Substitutions in a nanobody directed at FabZ

The target was 3-hydroxyacyl-[acyl-carrier-protein] dehydratase FabZ from Planctomycetaceae.

Target sequence: MDQEQIKECIPHRDPFLWIDEVLELSENNIHATTYINPDLPVFQGHYPDFPIMPGVLQIEMALQAGAILISRKHALEADKVPVATRINNVKFKHMVRPGDTANVYVEVTERLKDTFYMTGKIVVDGQTCTRLDFAATATDSPG

Starting nanobody (numbered sequentially, not by an antibody scheme): EVQLVESGGGVVQPGGSLRLSCVASRITYGLGQMAWYRQTPGNQRDWLATISYDGATNYADSVKGRFTVSRDNAKNTVYLQMNSLRPEDTALYYCRDNLRGYWGQGTLVTVSS

Folding the sequences together gives this model.
């Protein structure tokens, strides 16, 4: 799944689309990738002499991967989209740096009606950099 | 931009069946999550069914067990099989690209004796 196919699944667009490619997709699991481009504007301020990918943007990568999984594998009511309603148990273990390729893994662990409970992790070079739990609930689409 | 065209509407007796089609054209990447709606005069559109790209489905209670949504991704086409039709199913039926918000022009279904 390339980025144009990803845009058919979720409403996110540049400059806030954080998933480049989906490599594997099943009913409850997604493996996506994103290249941590050194030219991203965020590195001008985070941090000027020590660029690192902000942890909150890594969380957003997991949220977007979860949204793709739900959109492709789970039918929602009406014109709803999943929106994060809870993020918890976040652990940042290793830095993600310019030039890395982030491997984003999300698993749906439970679904209750239109609420999805998920776990996510960001892996670079086989090392888990970030892990989290989160929930998304279907809500009316923007627009 | 995506263009959606519904077809297969017509006049049918109570207890009868119809199969609606929705064909998408002018698409570059394929269809995402698609839905069926219906509308009677003076009312807002009512959601009936949703189908994901990979075939997961969800139905409104009013049509569950009578209507079946399906898709053929190779043809960019979504179907609505309507069985055990009732006079209250008389409406203009629309398909929708849920993500992009595009609507078709609709196809009329009339259920009358």
């Amino acid at each position: 799944m390339d980025q144009e196919q990803i845009k058919e699944c979720i409403p996110h667009r540049d400059p806030f689309l954080w998933i480049d490619e989906v490599l594997e997709l099943s009913e409850n699991n997604i493996h996506a990738t994103t290249y941590i481009n050194p030219d991203l504007p965020v590195f001008q301020g985070h941090y000027p002499d020590f660029p690192i990918m902000p942890g909150v943007l890594q969380i957003e990568m997991a949220l977007q991967a979860g949204a793709i999984l739900i959109s492709r594998k789970h039918a929602l009511e009406a014109d709803k989209v999943p929106v994060a309603t809870r993020i918890n148990n976040v652990k940042f273990k290793h830095m993600v740096r310019p030039g890395d390729t982030a491997n984003v893994y999300v698993e749906v662990t439970e679904r209750l009606k239109d609420t999805f409970y998920m776990t996510g992790k960001i892996v670079v070079d086989g090392q888990t950099c970030t892990r989290l739990d989160f929930a998304a609930t279907a809500t009316d689409s923007p627009g | 931009e995506v263009q959606l065209v519904e077809s297969g509407g017509g006049v049918v007796q109570p207890g009868g069946s119809l199969r609606l089609s929705c064909v998408a054209s002018r698409i570059t990447y394929g269809l995402g999550q698609m839905a069926w709606y219906r509308q009677t005069p003076g009312n807002q559109r009512d959601w009936l069914a949703t189908i994901s790209y990979d075939g997961a489905t969800n139905y409104a209670d009013s049509v569950k067990g009578r209507f079946t949504v399906s898709r053929d991704n190779a043809k960019n086409t979504v179907y609505l099989q309507m069985n055990s039709l009732r006079p209250e199913d008389t409406a203009l039926y629309y398909c929708r690209d849920n993500l992009r918000g595009y609507w078709g022009q609709g196809t009329l279904v009339t259920v009358s004796s």

All structures and outcomes here were predicted by a structural model and, though plausible, have not been checked by experiment.

1. The first mutant carried Asp54Glu in CDR2. Asp54 had formed salt bridges with target Arg72 and Lys73, and a backbone-to-backbone hydrogen bond with Arg72. The mutant scored below the starting design, which remained the parent sequence. It could not be placed reliably on the target, so its contacts were unknown. Since the charge was preserved, the shorter reach of aspartate probably mattered.

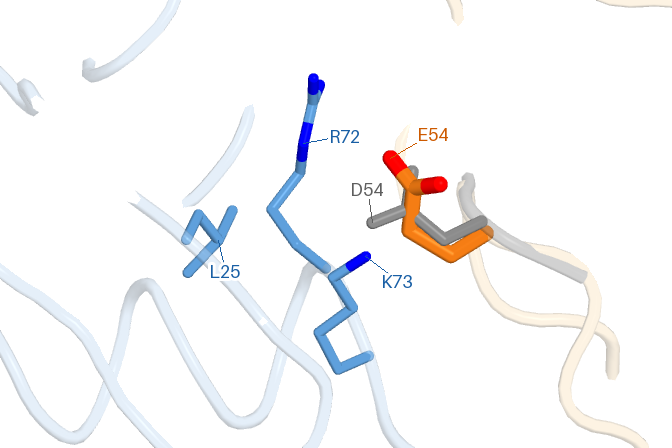
Asp54Glu near target Leu25, Arg72 and Lys73, with the old side chain gray, the new one orange and target residues blue. Throughout, dashed lines are the polar contacts of just the one model drawn; the text follows the consensus of the predictions, so the two can differ.

2. Thr57Trp and Asn58Arg in CDR2 were combined with Arg96Lys in CDR3. Thr57 had grazed target Ala75, Asn58 had rested against it, and Arg96 had formed a salt bridge with target Asp79. Predicted binding was essentially unchanged, and the parent sequence was kept. Trp57 stayed peripheral, while Lys96 preserved the bridge. Arg58 paired with target Glu77 but also approached target Arg111, so repulsion may have offset the new attraction.

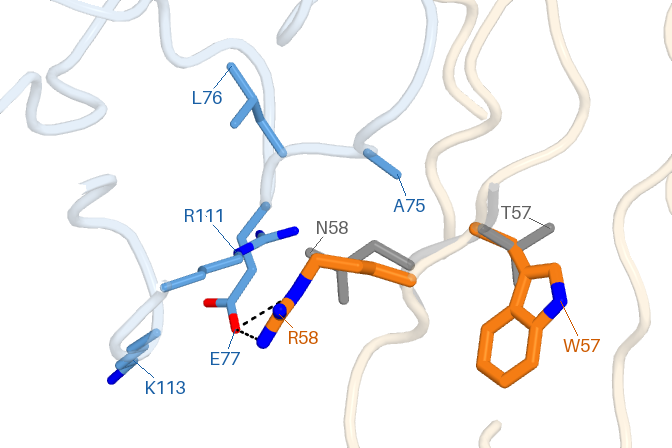
Asn58Arg and Thr57Trp with target Ala75, Leu76, Glu77, Arg111 and Lys113.

3. Asn58Leu replaced the CDR2 asparagine that lay against target Ala75. The modelled interaction got stronger, and this mutant became the parent sequence. Leu58 extended across target Ala75, Leu76 and Glu77. A sizeable nonpolar side chain likely suited this loop because it covered more surface without bringing a charge near target Arg111.

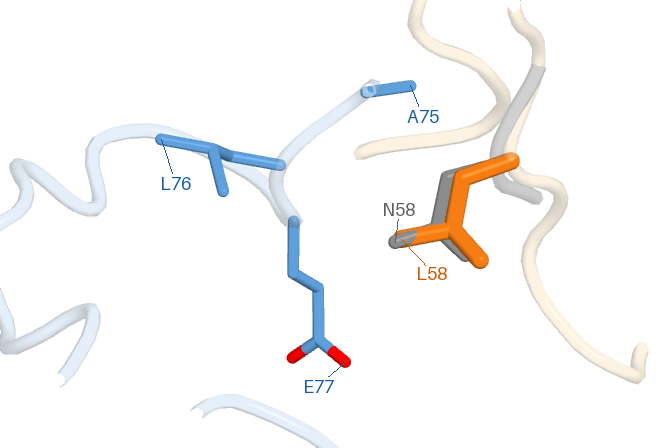
Asn58Leu beside target Ala75, Leu76 and Glu77.

4. Gly30Ser and Gln33Asn in CDR1 were made together with Tyr53Met in CDR2. The Gly30 backbone had hydrogen-bonded to target Glu8, Gln33 had bonded to the backbone of target Ser71 and His74, and Tyr53 had leaned on target Arg72. The result was a predicted gain, and all three were carried forward. Asn33 bonded to both the backbone and side chain of Ser71, Met53 stayed against Arg72, and Ser30 had no lasting contact. Binder Arg96 and Asn98 settled against target Asp79, and Asn98 bonded to the backbone of target Ala78. Meanwhile, binder Tyr29 lost its packing with target Glu4, and binder Tyr37 lost a hydrogen bond to Asp79. The interface seemed to have shifted, and no single substitution could be credited.

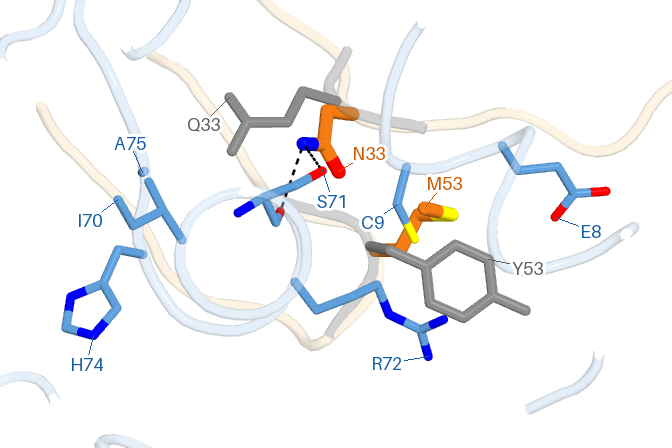
Gln33Asn and Tyr53Met among target residues including Glu8, Ser71, Arg72 and His74.

5. Ala56Ser added a hydroxyl to a CDR2 side chain that sat against target His74. This mutant was predicted to bind worse and was set aside. Ser56 kept that contact and added hydrogen bonds to the backbone of target Lys73 and Ala75, so the contacts alone did not explain the loss. Possibly those bonds failed to repay the cost of stripping water from the hydroxyl.

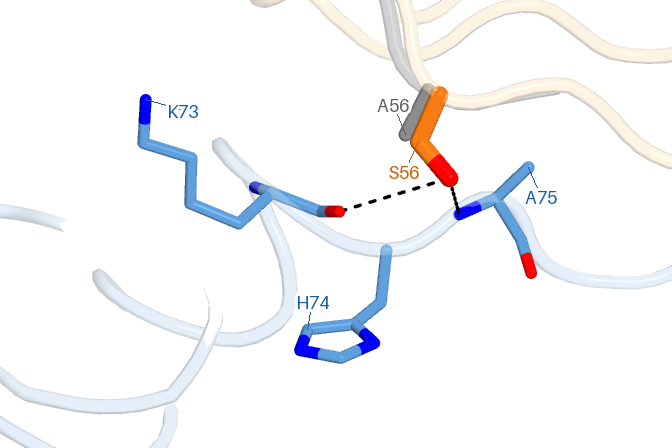
Ala56Ser next to target Lys73, His74 and Ala75.

6. Ala56Gly, Thr57Leu and Leu58Ala changed consecutive CDR2 residues. Ala56 had touched target His74, Thr57 had skimmed target Ala75, and Leu58 had covered target Ala75 through Glu77. The mutant scored far below the parent sequence and was dropped. Gly56 and Leu57 made only glancing contact, and Ala58 reached just Ala75, although binder Asp54 regained its backbone bond to target Arg72. Lost nonpolar packing at positions 56 and 58 was the likely cause, but their shares could not be separated.

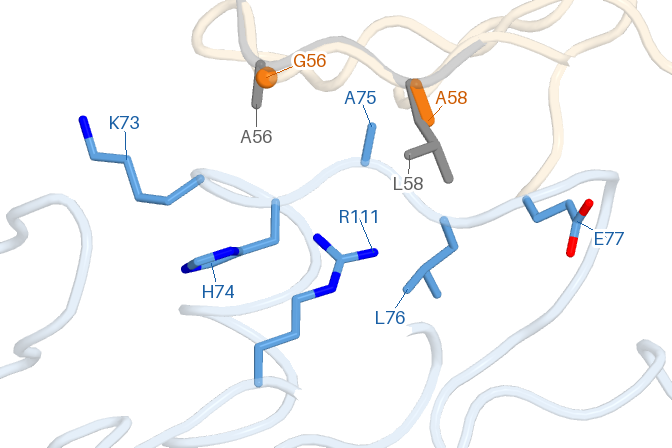
Leu58Ala and Ala56Gly with target Lys73 through Glu77 and Arg111.

7. Asn33Ser shortened the CDR1 residue that hydrogen-bonded to the backbone and side chain of target Ser71. A predicted loss followed, so Asn33 stayed. Ser33 made no persistent contact, and the return of the backbone bond between binder Asp54 and target Arg72 did not compensate. Serine was probably too short to span a gap that both asparagine and glutamine had bridged.

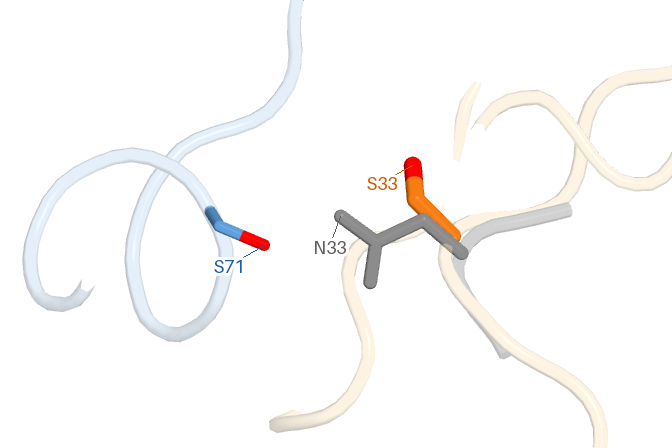
Asn33Ser with target Ser71.

8. Ser52Thr added a methyl group in CDR2, where serine had hydrogen-bonded to the backbone of target Arg72. The mutant scored above the parent sequence and replaced it. Thr52 retained the bond while also nestling against target Arg72 and Ala75. The methyl presumably filled space where the target helix gave way to a loop, without displacing the hydroxyl.

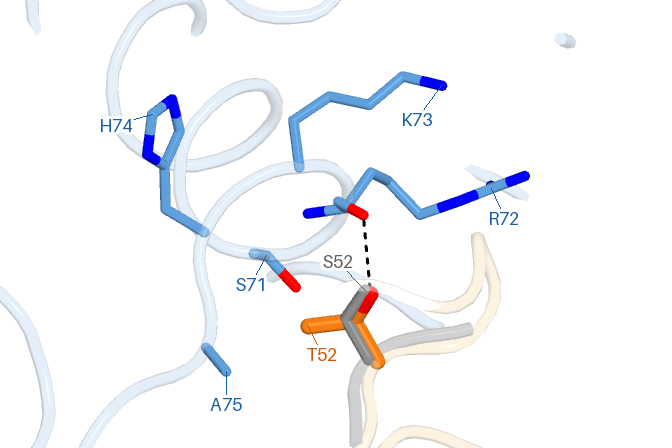
Ser52Thr alongside target Ser71 through Ala75.

9. Tyr29Gly removed a CDR1 ring that had no consistent target contact in this parent sequence. The modelled interaction held about level, and Tyr29 was retained. Gly29 only brushed target Glu8. The backbone of binder Ser30 gained a hydrogen bond to Glu8, while binder Asn33 lost its bond to the side chain of target Ser71. The ring appeared to contribute little at this stage.

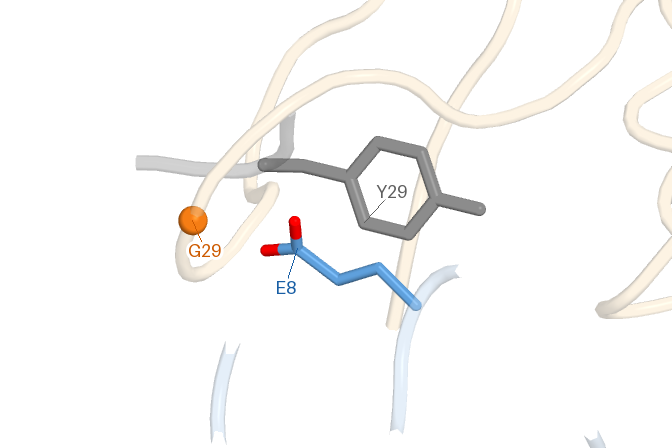
Tyr29Gly near target Glu8, with the old binder laid onto the new pose.

10. Thr57Trp was tested alone, at the CDR2 position that lightly touched target Ala75. There was no appreciable predicted change, and the substitution was not kept. Tryptophan made the same marginal contact, suggesting that this side chain pointed largely away from the target. Binder Tyr37 lost its bond to the backbone of target Asp79, and binder Leu99 lost contact with target Pro11, at no evident net cost.

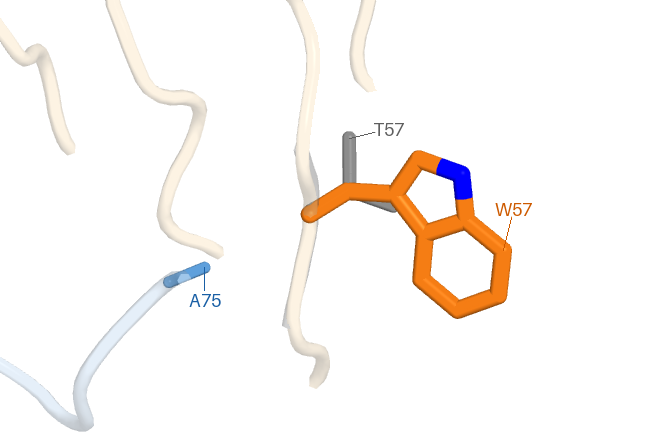
Thr57Trp beside target Ala75.

11. Thr50Lys put a long, charged side chain into CDR2, where threonine had touched target Ala75 and hydrogen-bonded to the backbone of target Leu76. The modelled interaction got weaker, leaving the parent sequence in place. Lys50 kept both contacts, but binder Tyr37 and Asn98 lost packing against target Ala78 and Asp79, respectively. Both now bonded to the Asp79 side chain, and Tyr37 released its backbone. The longer residue may have unsettled the fit of this loop.

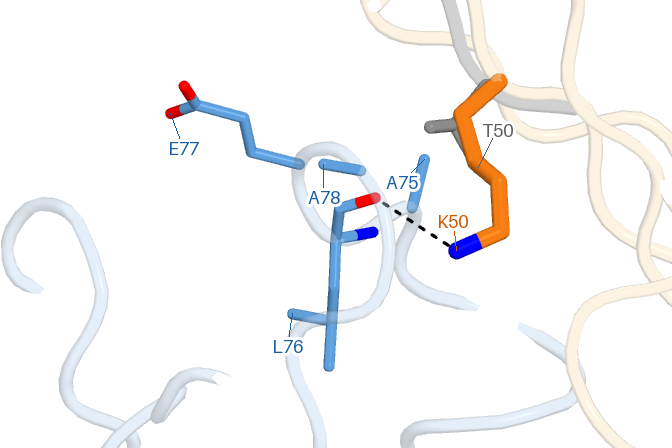
Thr50Lys with target Ala75, Leu76, Glu77 and Ala78.

12. Leu58Met exchanged the CDR2 leucine lying across target Ala75, Leu76 and Glu77 for an unbranched nonpolar residue. The mutant scored about level with the parent sequence, so leucine remained. Met58 covered the same residues, although binder Tyr37 lost its bond to the backbone of target Asp79. Nonpolar bulk seemed to matter more here than exact shape.

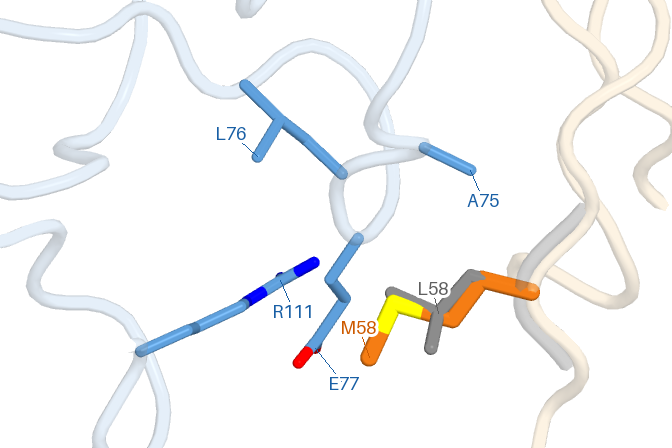
Leu58Met near target Ala75, Leu76, Glu77 and Arg111.

13. Gly32Pro in CDR1 was paired with Leu99Phe in CDR3. Gly32 had made no sustained contact, whereas Leu99 had rested on target Glu8, Ile10 and Pro11. This mutant was predicted to bind better, and both substitutions entered the parent sequence. Phe99 kept those contacts and added target Cys9, while Pro32 did not engage the target. The broad ring may have covered this helix end more fully, and proline may have stiffened CDR1, but neither was tested alone.

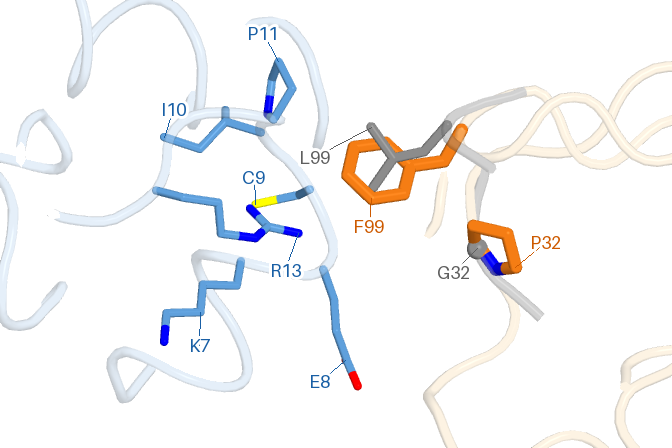
Leu99Phe and Gly32Pro with target Lys7 through Pro11 and Arg13.

14. Ala56Val enlarged the CDR2 alanine, which by then lay against target Lys73. The predicted loss was large, and alanine was kept. Val56 still touched Lys73, and binder Phe99 lost contact with target Pro11, changes that hardly explained so large an effect. A branched side chain may have crowded a tight site. Together with the serine result, this suggested a need for a residue both small and nonpolar.

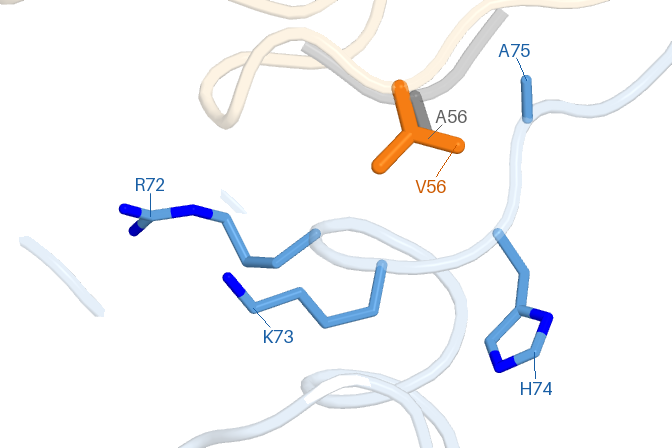
Ala56Val beside target Arg72, Lys73, His74 and Ala75.

15. Thr50Met and Met53Tyr were combined in CDR2. Thr50 had contacted target Ala75 and bonded to the backbone of target Leu76, while Met53 had lain along target Arg72. The modelled interaction became much weaker, and neither substitution was retained. No dependable binding geometry emerged. Tyr53 had been accommodated in earlier designs and lysine had already fared worse at position 50, so the long Met50 was the likelier cause, though this was not isolated.

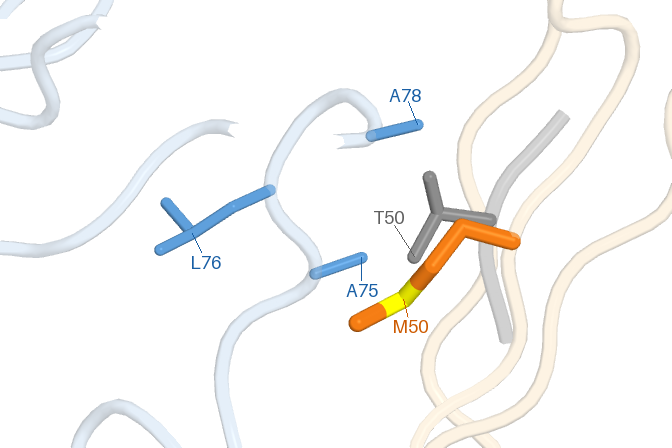
Thr50Met with target Ala75, Leu76 and Ala78.

16. Ser30Lys in CDR1 accompanied Phe99Tyr in CDR3. In this parent sequence, Ser30 hydrogen-bonded to target Glu8 through both backbone and side chain, and Phe99 covered target Glu8 through Pro11. The mutant scored below the parent sequence and was discarded. Lys30 found no stable partner. Tyr99 lay against target Lys7 and Glu8 and bonded to target Arg13, leaving Cys9, Ile10 and Pro11. Its hydroxyl may have drawn the ring off that patch, but the lost Ser30 bonds could also have been responsible.

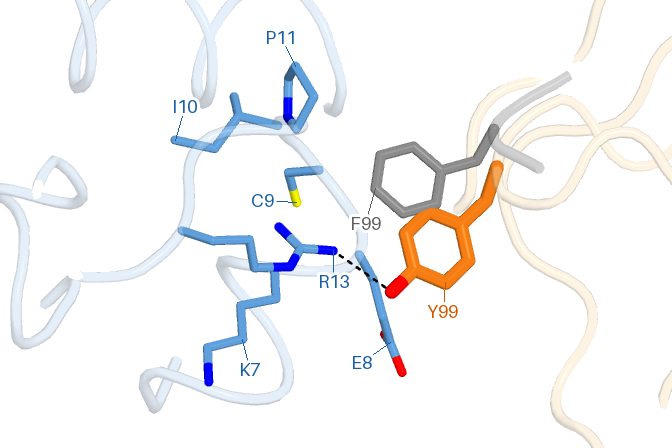
Phe99Tyr among target Lys7 through Pro11 and Arg13.

17. Thr52Ser restored the original CDR2 residue, where threonine had touched target Arg72 and Ala75 and bonded to the Arg72 backbone. The mutant was predicted to bind worse, so Thr52 stayed. Serine preserved the hydrogen bond but lost the packing, supporting the inference from mutant 8 that the methyl group was useful.

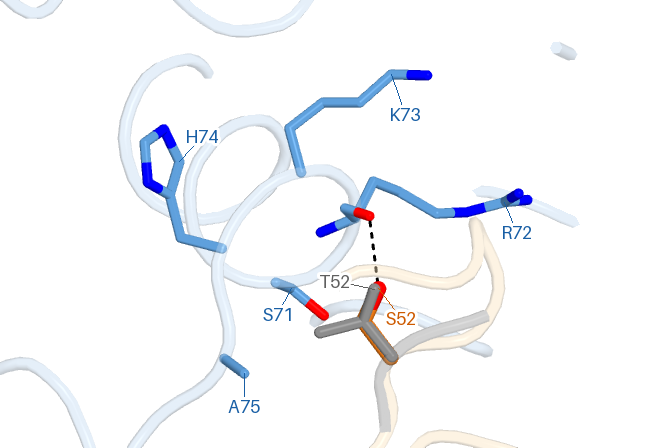
Thr52Ser alongside target Ser71 through Ala75.

The best design overall was mutant 13, which carried Gly30Ser, Gly32Pro, Gln33Asn, Ser52Thr, Tyr53Met, Asn58Leu and Leu99Phe. It scored far above the starting nanobody, and its interface was modelled with confidence.

Final sequence: EVQLVESGGGVVQPGGSLRLSCVASRITYSLPNMAWYRQTPGNQRDWLATITMDGATLYADSVKGRFTVSRDNAKNTVYLQMNSLRPEDTALYYCRDNFRGYWGQGTLVTVSS

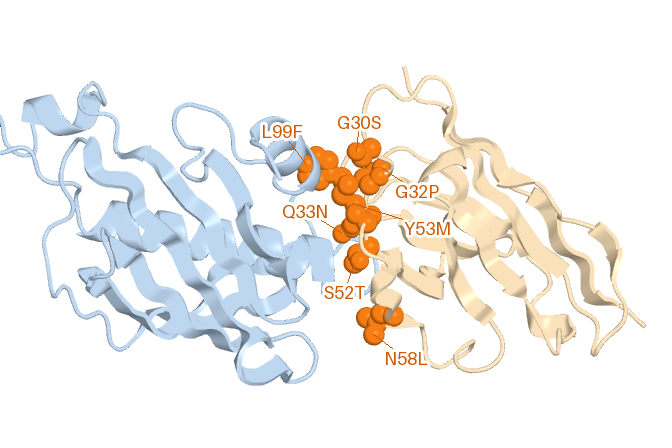
The whole final complex, with the target pale blue, the binder pale orange and side chains that differ from the start as orange spheres.

The predictions favored a binder whose CDR2 fitted closely along target Arg72 through Glu77. That meant threonines at binder positions 50 and 52, combining compact packing with hydrogen bonds to the target backbone, and aspartate at 54, facing target Arg72 and Lys73. Position 56 did best with alanine, and 58 with leucine or methionine. Nearby, binder Asn33 supplied a polar group long enough to reach target Ser71. Binder Tyr37, Trp47 and Asn98, which were never varied, met target Glu77 and Ala78 or the adjoining backbone, and a positive residue at binder position 96 paired with target Asp79. On the second patch, target Glu8 through Pro11, the favored design used Ser30 for hydrogen bonds and Phe99 for nonpolar cover, although both were judged only in combined substitutions.

The predictions disfavored long side chains at binder position 50, glutamate at 54, serine at 33 or 52, and added polarity or bulk at 56. Trimming 56 and 58 together also fared badly, and pairing Lys30 with Tyr99 brought a predicted loss. Positions 29 and 57 tolerated large changes in size. Extra hydrogen bonds or salt bridges did not reliably help, and the clearest predicted gains from single substitutions came from adding well-fitted nonpolar contact while keeping existing bonds to the target.